The target is coenzyme F420:L-glutamate ligase from Archaea.

Target sequence: MNFEEVVKKRASVRKYSDKLPDIKNLIKCIEIANLAPSPGNIALIKYIIIEDQEKIDEIAEACQQDFIRGSQILIVVCSEQKNAETAYESRGKKYTKQHAGAVIEHLLLEITNLGMASCWVGAYSDMILKRILEIPEDIDIEAILPIGYQSRLDKTMQRKKPVLENRIFFGTWKNKYRKPYTKISD

Starting nanobody, numbered sequentially along the chain: QVQLQESGGGLVQAGDSLRLSCTTSGSVSSLRERGWFRQAPGEEREFGASISSGGSTFYADSVKGRFTISRDNAKNTVYLQMNSLKAEDTAVYYCAALPKGRRYGEERYDYWGQGTQVTVSS

The two are predicted to dock like this:
């Protein structure tokens, strides 16, 4: 599958088949995700892989999202500052979130490339999840990724082609027009 | 083998409460999940509420805050407490169970009771 096909195929899949993902493939996805750009090189992304069904049910309840129970494996993506000095700077927090987003998208793309499916879950109670997973207070939870194979019963539709008319500017903000090339005789 | 028996249905007025019970015969330890579905006349059966073997609970949006699922493991019984009942809650209520080894999915419940009628008059 070429890159553009992977990008087009990646979708927020919420119904999964009974097929169990291979943990070695998931570790490969994590290896690929760690190649993502790291602004300022200040963040360390860490991963909790959850295979226990009762733990998955507990997390699904904490997220109030039943579909999470349909996955056999979750990856909980966490972020940590590499040193305490950068933890308090507003730029440090920005760079950490940017890096985490890049890592998560790399994960989702490689999961898709290997024929699996996932969904980026961003709605949950941080306090409840940290208690369930024994995550320290100074570690941020960035996402929960339920992982499986897309069910034949899933009705996720292919995303529409984007409308870019008001999203691309040239030279300066709001300028929608490229200046005509003017050849100047020397 | 697992068999499910509902009880507690009936006729009530809007605003009333009703408690359904579902008793399981056979090995409850073989079940991942027990729950309640309902079917109004002419409609598809829809999920209401469920409780996992670990005690986690899940609710459809249409019943959140009004319905409470609970269990008594000593009696192999699951309860659905239905408060603030509305006419649209009128349906046949089915107890259902999902075996261990199955992925969660509303379409994957294997064991079903006979159903109990709940009628809410306005």
């Amino acid at each position: 599958m070429n890159f553009e096909e992977v990008v087009k195929k990646r979708a927020s899949v919420r119904k999964y088949s009974d097929k169990l993902p291979d943990i070695k493939n998931l570790i490969k996805c994590i290896e690929i995700a760690n190649l993502a750009p790291s602004p300022g090189n200040i963040a360390l992304i860490k991963y909790i892989i959850i295979e226990d069904q009762e733990k998955i049910d507990e997390i699904a309840e904490a997220c109030q999202q039943d579909f999470i129970r349909g996955s056999q494996i979750l990856i909980v993506v966490c972020s940590e500052q590499k040193n305490a000095e950068t933890a308090y700077e507003s730029r440090g927090k920005k760079y950490t979130k940017q890096h985490a987003g890049a890592v998560i998208e790399h994960l989702l793309l490689e999961i898709t490339n290997l024929g699996m499916a996932s969904c980026w879950v961003g709605a949950y109670s941080d306090m409840i999840l940290k208690r369930i997973l024994e995550i320290p207070e100074d570690i941020d939870i960035e996402a929960i990724l339920p992982i499986g194979y897309q069910s034949r019963l899933d009705k996720t539709m292919q995303r529409k082609k984007p409308v870019l008319e008001n999203r691309i500017f040239f030279g300066t903000w709001k300028n929608k027009y490229r200046k005509p090339y003017t050849k100047i005789s020397d | 083998q697992v068999q499910l028996q509902e009880s507690g249905g009936g006729l009530v007025q809007a605003g009333d409460s009703l408690r359904l019970s579902c008793t399981t015969s056979g090995s409850v330890s073989s079940l991942r999940e027990r729950g309640w579905f309902r079917q109004a006349p002419g409609e598809e059966r829809e999920f209401g509420a469920s409780i996992s073997s670990g005690g986690s609970t899940f609710y459809a949006d249409s019943v959140k805050g009004r319905f409470t699922i609970s269990r008594d493991n000593a009696k192999n019984t699951v309860y659905l407490q239905m408060n603030s009942l509305k006419a649209e809650d009128t349906a046949v209520y089915y107890c259902a169970a999902l075996p261990k080894g199955r992925r969660y999915g509303e379409e994957r419940y294997d064991y079903w009771g006979q159903g109990t009628q709940v009628t809410v008059s306005s």

All structures and effects on binding here are computed predictions, not measurements.

What does Y104M do in the binder's CDR3, where the starting design has no reliable pose to show what the tyrosine touches? It is predicted to impair binding. The methionine variant cannot be placed reliably either, so contacts offer no explanation. The starting design remains the template, the best design so far, on which each round builds.

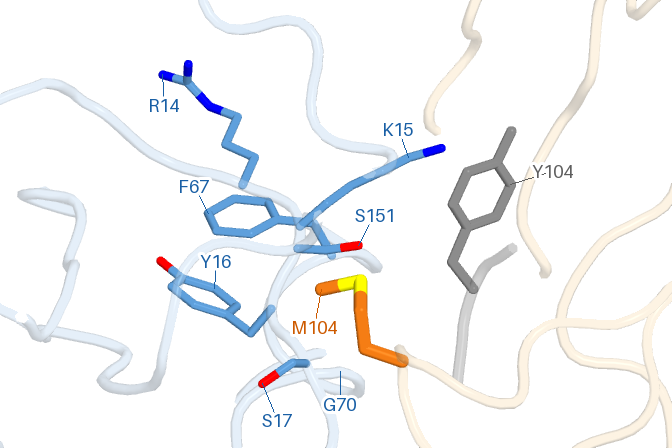
Y104M near target R14, K15, Y16 and S17, with the old binder laid onto the new pose, the old side chain gray, the new one orange and target residues blue. Dashes in these pictures mark polar contacts in a single prediction; a bond that most other predictions lack is treated as absent in the text.

How does F58Y fare, adding a hydroxyl to a CDR2 ring whose partners are unknown? Predicted binding is impaired, and the mutation is dropped. The pose stays uncertain, leaving the cause open.

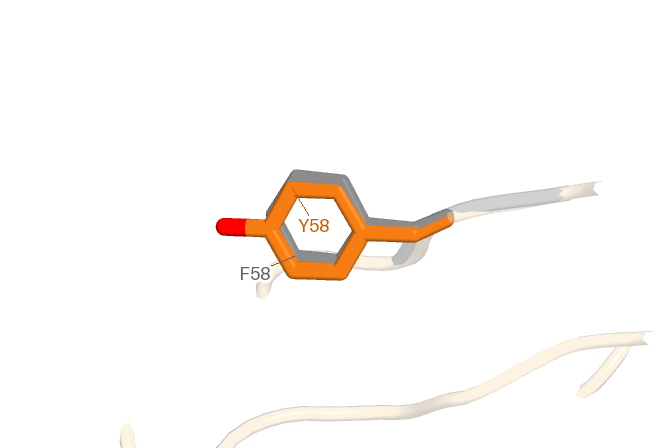
F58Y, with the old binder laid onto the new pose and no target residue close enough to draw.

What about Y104Q, which puts a polar amide in place of the still unlocated CDR3 tyrosine? This too is predicted to impair binding, and no dependable pose emerges. Since methionine and glutamine both fall short, the aromatic ring may matter.

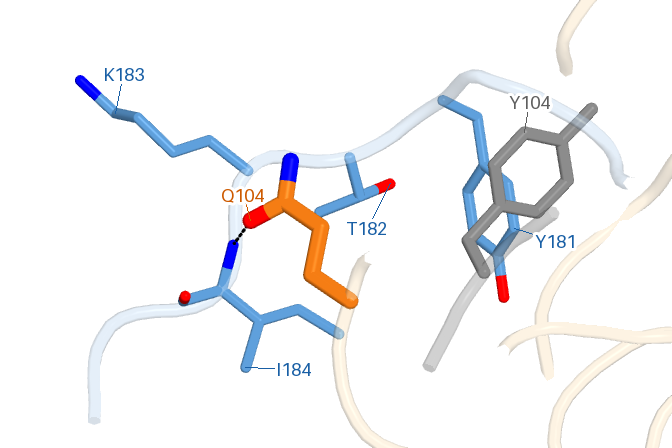
Y104Q near target Y181, T182, K183 and I184, with the old binder laid onto the new pose.

What happens when G105S gives a side chain to a CDR3 glycine with no assignable contacts? Binding is predicted to improve, and this variant becomes the template. A credible pose now appears, in which S105 hydrogen-bonds to the backbone of target Y16 and rests against S17 and D18. Serine may both anchor CDR3 to this target loop and restrict the flexibility that glycine allows.

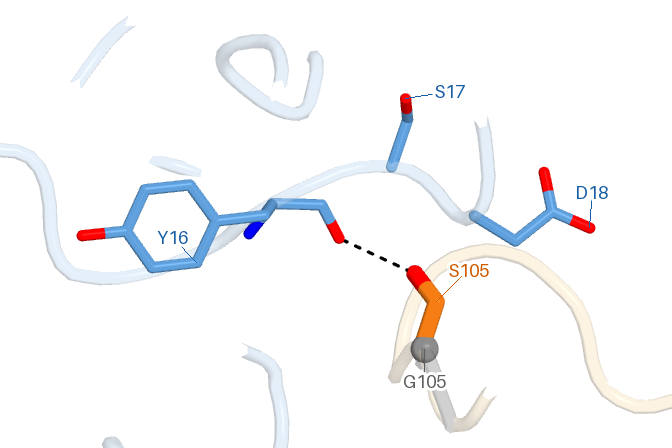
G105S beside target Y16, S17 and D18, with the old binder laid onto the new pose.

How does F58Y behave on this template, where the phenylalanine lies against target D66 and R69? Predicted binding is essentially unchanged, so F58 stays. Tyrosine keeps the same partners, suggesting that the ring does the work. Elsewhere, hydrogen bonds from binder S56 to target E61 and from the binder's Y59 backbone to target D66 disappear without evident cost.

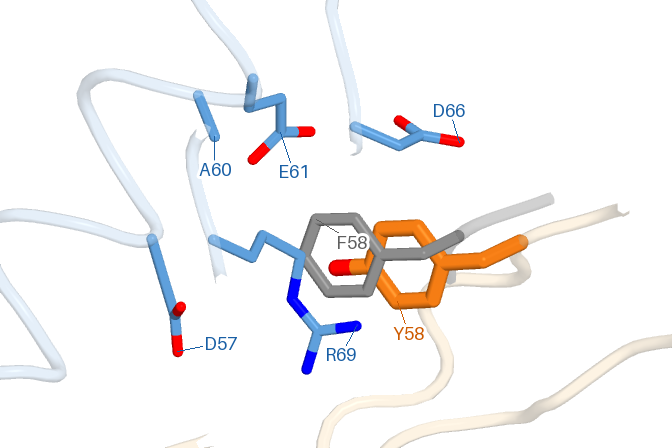
F58Y among target D57, A60, E61, D66 and R69.

What comes of P99E, replacing a CDR3 proline that has no lasting contact with the target? The mutation is predicted to improve binding and joins the template. Glutamate has no lasting contact either, so the interface does not explain the gain. Removing proline's backbone constraint might let the loop settle more favorably.

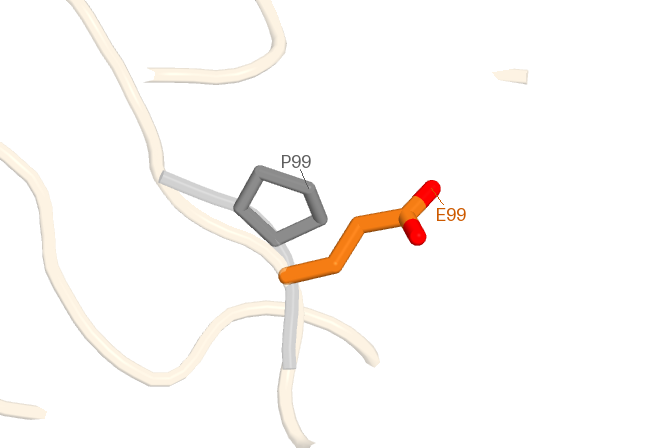
P99E, with no target residue close enough to draw.

What does R32Y do in CDR1, where the arginine leans on target Q53 and forms a salt bridge with D57? It is predicted to impair binding severely, and R32 is kept. The binder can no longer be placed with confidence. A rigid, neutral ring probably cannot replace a flexible positive side chain beside this helix's aspartate.

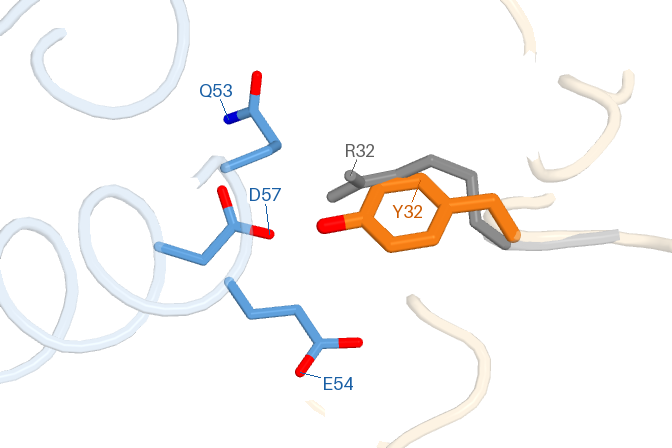
R32Y near target Q53, E54 and D57, with the variant laid onto the earlier design's pose.

How does S56Q fare, lengthening a CDR2 serine that hydrogen-bonds to target E61? The prediction is about level, and the template stands. Glutamine rests on E61 without that bond, while binder Y59 and K64 lose their polar links to target D66. The serine's hydrogen bond appears dispensable.

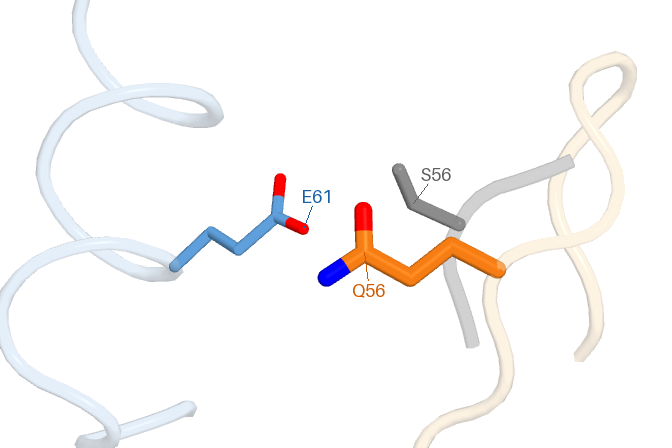
S56Q beside target E61.

What follows from E33D, which shortens the CDR1 glutamate that forms a salt bridge with target R69? Predicted binding improves, and the mutation is carried forward. Aspartate keeps the bridge, although it sits near the similarly charged target D57. Binder R32 gains a hydrogen bond to target Q53 while coming close to target R69. In CDR3, R103 trades contacts with target E51 and Q72 for packing against L20, and Y104 loses a backbone bond to target Q53. The shorter acid may seat the binder better overall, though no single contact clearly accounts for it.

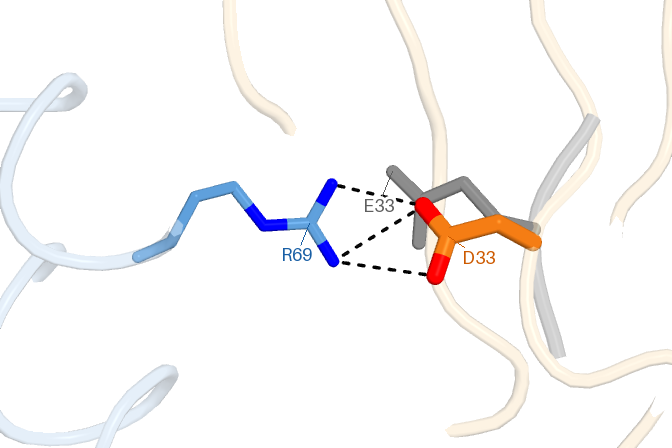
E33D beside target R69.

What is the effect of R32H, now that the arginine hydrogen-bonds to target Q53, pairs with D57 and sits near R69? It is predicted to impair binding and is set aside. Histidine still touches Q53 but offers D57 a hydrogen bond in place of the salt bridge. Together with the tyrosine result, this suggests that the position needs arginine's charge and reach.

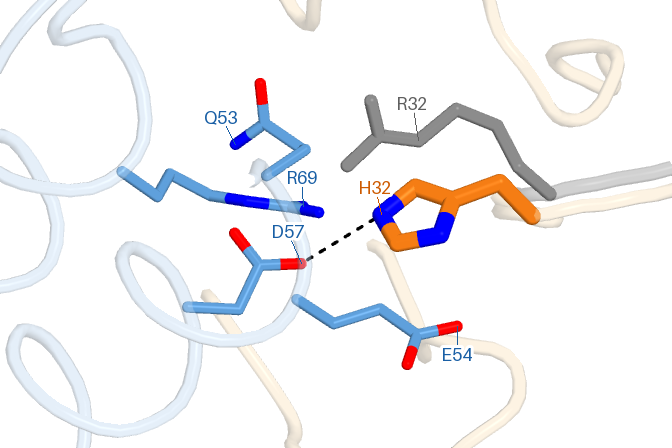
R32H among target Q53, E54, D57 and R69.

What does Y104N do, given that the CDR3 tyrosine lies across target R69 and G70 and bonds to Q72 through its backbone? Predicted binding is sharply impaired, and the pose becomes unreliable. Asparagine likely lacks the broad, flat surface needed to cover this patch, a reading consistent with the earlier methionine and glutamine rounds.

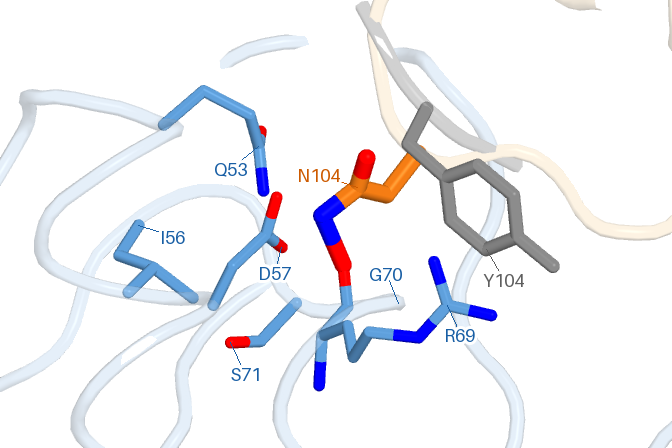
Y104N near target Q53, I56, D57, R69, G70 and S71.

How does S56A turn out, removing the CDR2 hydroxyl that bonds to target E61? Binding is predicted to stay much the same, and the template keeps serine. Alanine only grazes E61. With serine, glutamine and alanine all comparable, this contact seems to contribute little.

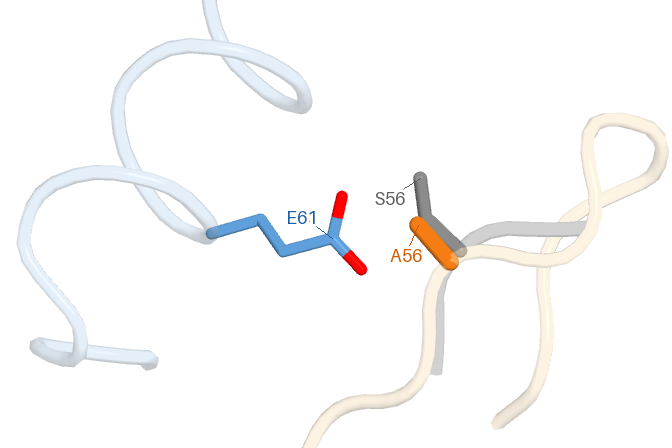
S56A beside target E61.

What about S50N, at a CDR2 serine that hydrogen-bonds to target R69? The prediction is impaired binding, so S50 remains. Asparagine also bonds to R69, and binder R103 gains a bond to the backbone of target E51, so the contacts do not explain the loss. The larger side chain may fit less comfortably.

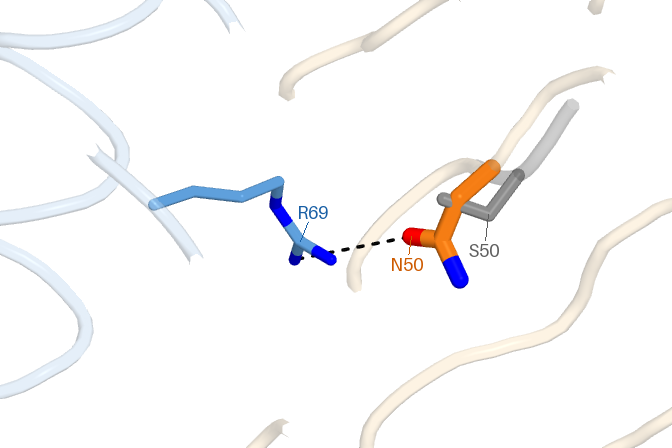
S50N beside target R69.

What happens with S50D, which offers target R69 a negative charge in place of that serine's hydrogen bond? It is predicted to impair binding greatly, and no trustworthy pose remains. Aspartate is about as bulky as asparagine and may also crowd negative charge near binder D33, which already pairs with R69. An opposite charge nearby does not guarantee a useful salt bridge.

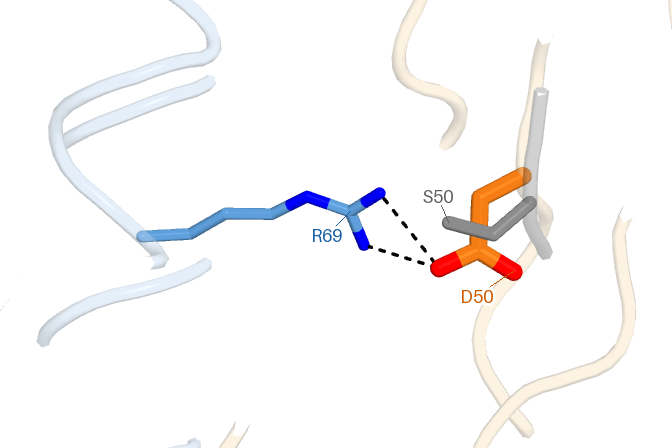
S50D beside target R69.

How does D33S fare, neutralizing the CDR1 aspartate that pairs with target R69 and lies near target D57? Predicted binding is heavily impaired, and D33 stays. Serine hardly reaches R69. Losing the salt bridge apparently costs much more than relieving the repulsion from D57 returns.

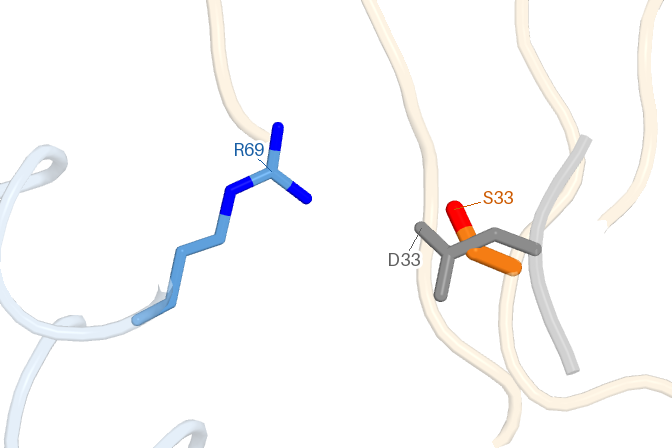
D33S beside target R69.

What results from E107D, shortening a CDR3 glutamate that nestles against target S17, S151 and L153 and hydrogen-bonds to S151 and the R152 backbone? This mutation is predicted to impair binding and is not kept. Aspartate retains the S151 bond and the L153 contact but loses S17 and the R152 backbone. Glutamate's extra carbon probably lets it span both target loops.

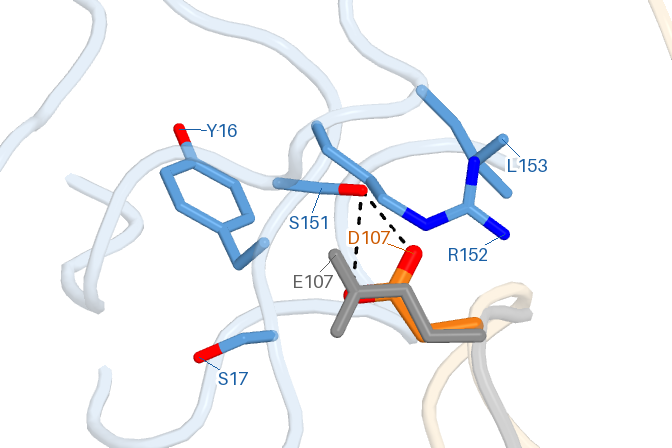
E107D among target Y16, S17, S151, R152 and L153.

What does R102Y do at a CDR3 arginine that only brushes target Q53? Binding is predicted to be strongly impaired, and the template stands. Tyrosine makes no persistent target contact, and the salt bridges from binder R32 to target D57 and from binder E44 to target R152 vanish. The arginine may act indirectly, through loop shape or overall charge.

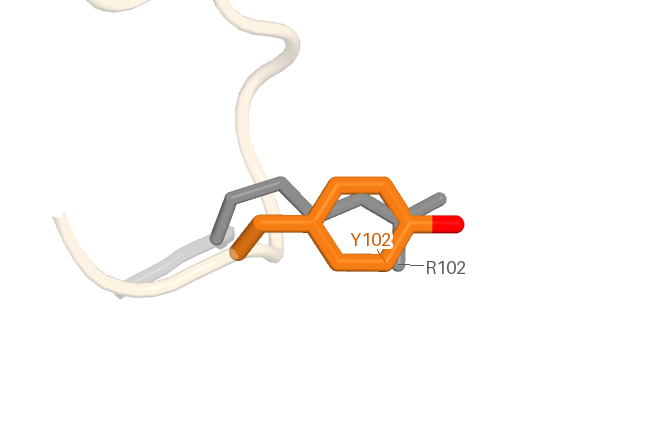
R102Y, with no target residue close enough to draw.

What comes of D33Y, putting an aromatic ring where the CDR1 aspartate pairs with target R69 near D57? It is predicted to impair binding by a wide margin. Tyrosine touches and hydrogen-bonds to D57, and binder F47 comes against R69, but the salt bridge is gone, as is the bond from binder R32 to target Q53. As with serine, the missing negative charge is the likely cause.

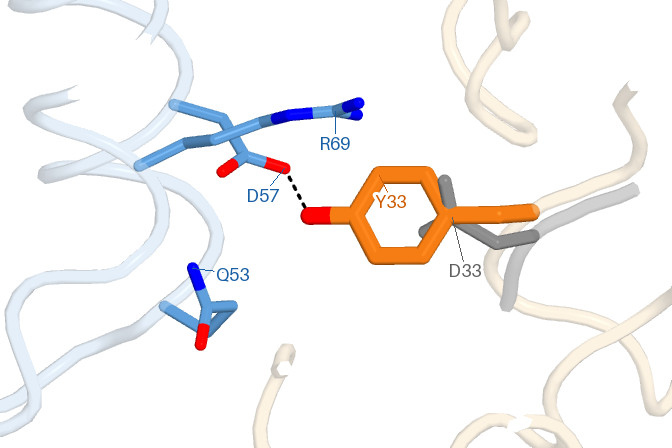
D33Y among target Q53, D57 and R69.

The best design overall is G105S+P99E+E33D. It is predicted to bind far better than the starting nanobody, with moderate confidence in the modelled interface.

Final sequence: QVQLQESGGGLVQAGDSLRLSCTTSGSVSSLRDRGWFRQAPGEEREFGASISSGGSTFYADSVKGRFTISRDNAKNTVYLQMNSLKAEDTAVYYCAALEKGRRYSEERYDYWGQGTQVTVSS

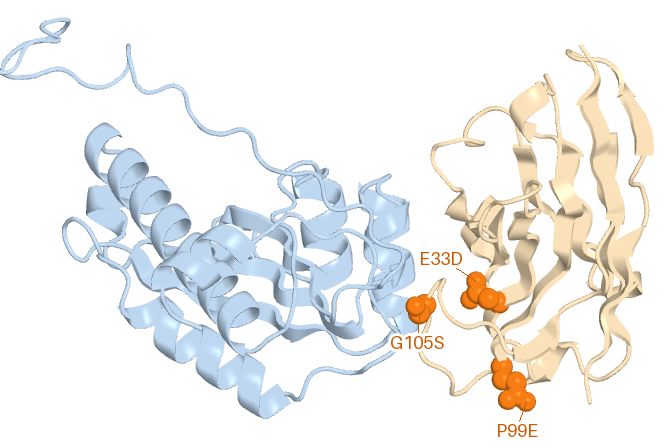
The whole final complex, with the target pale blue, the binder pale orange and the side chains that differ from the start as orange spheres.

The predictions favor a binder that surrounds target R69 with an acid at position 33, preferably aspartate, a small serine at 50 and a tyrosine at 104. Beside these, they favor arginine at 32 to pair with target D57. Along the target's loops, they prefer serine over glycine at 105, against Y16 to D18, and a full-length glutamate at 107 to reach S17 and S151 to L153. Glutamate at 99 and arginine at 102 are also preferred, despite making little direct contact.

Binder position 56 tolerates serine, glutamine or alanine, and 58 accepts phenylalanine or tyrosine once S105 is present. The modelled interface also has salt bridges from binder E44, K64, E106 and R108 to target R152, D66, K15 and D18, respectively, though no round tests them. The predictions argue against neutralizing position 33, enlarging 50, shortening 107, removing the ring at 104, or exchanging the arginine at 32 or 102 for an aromatic side chain.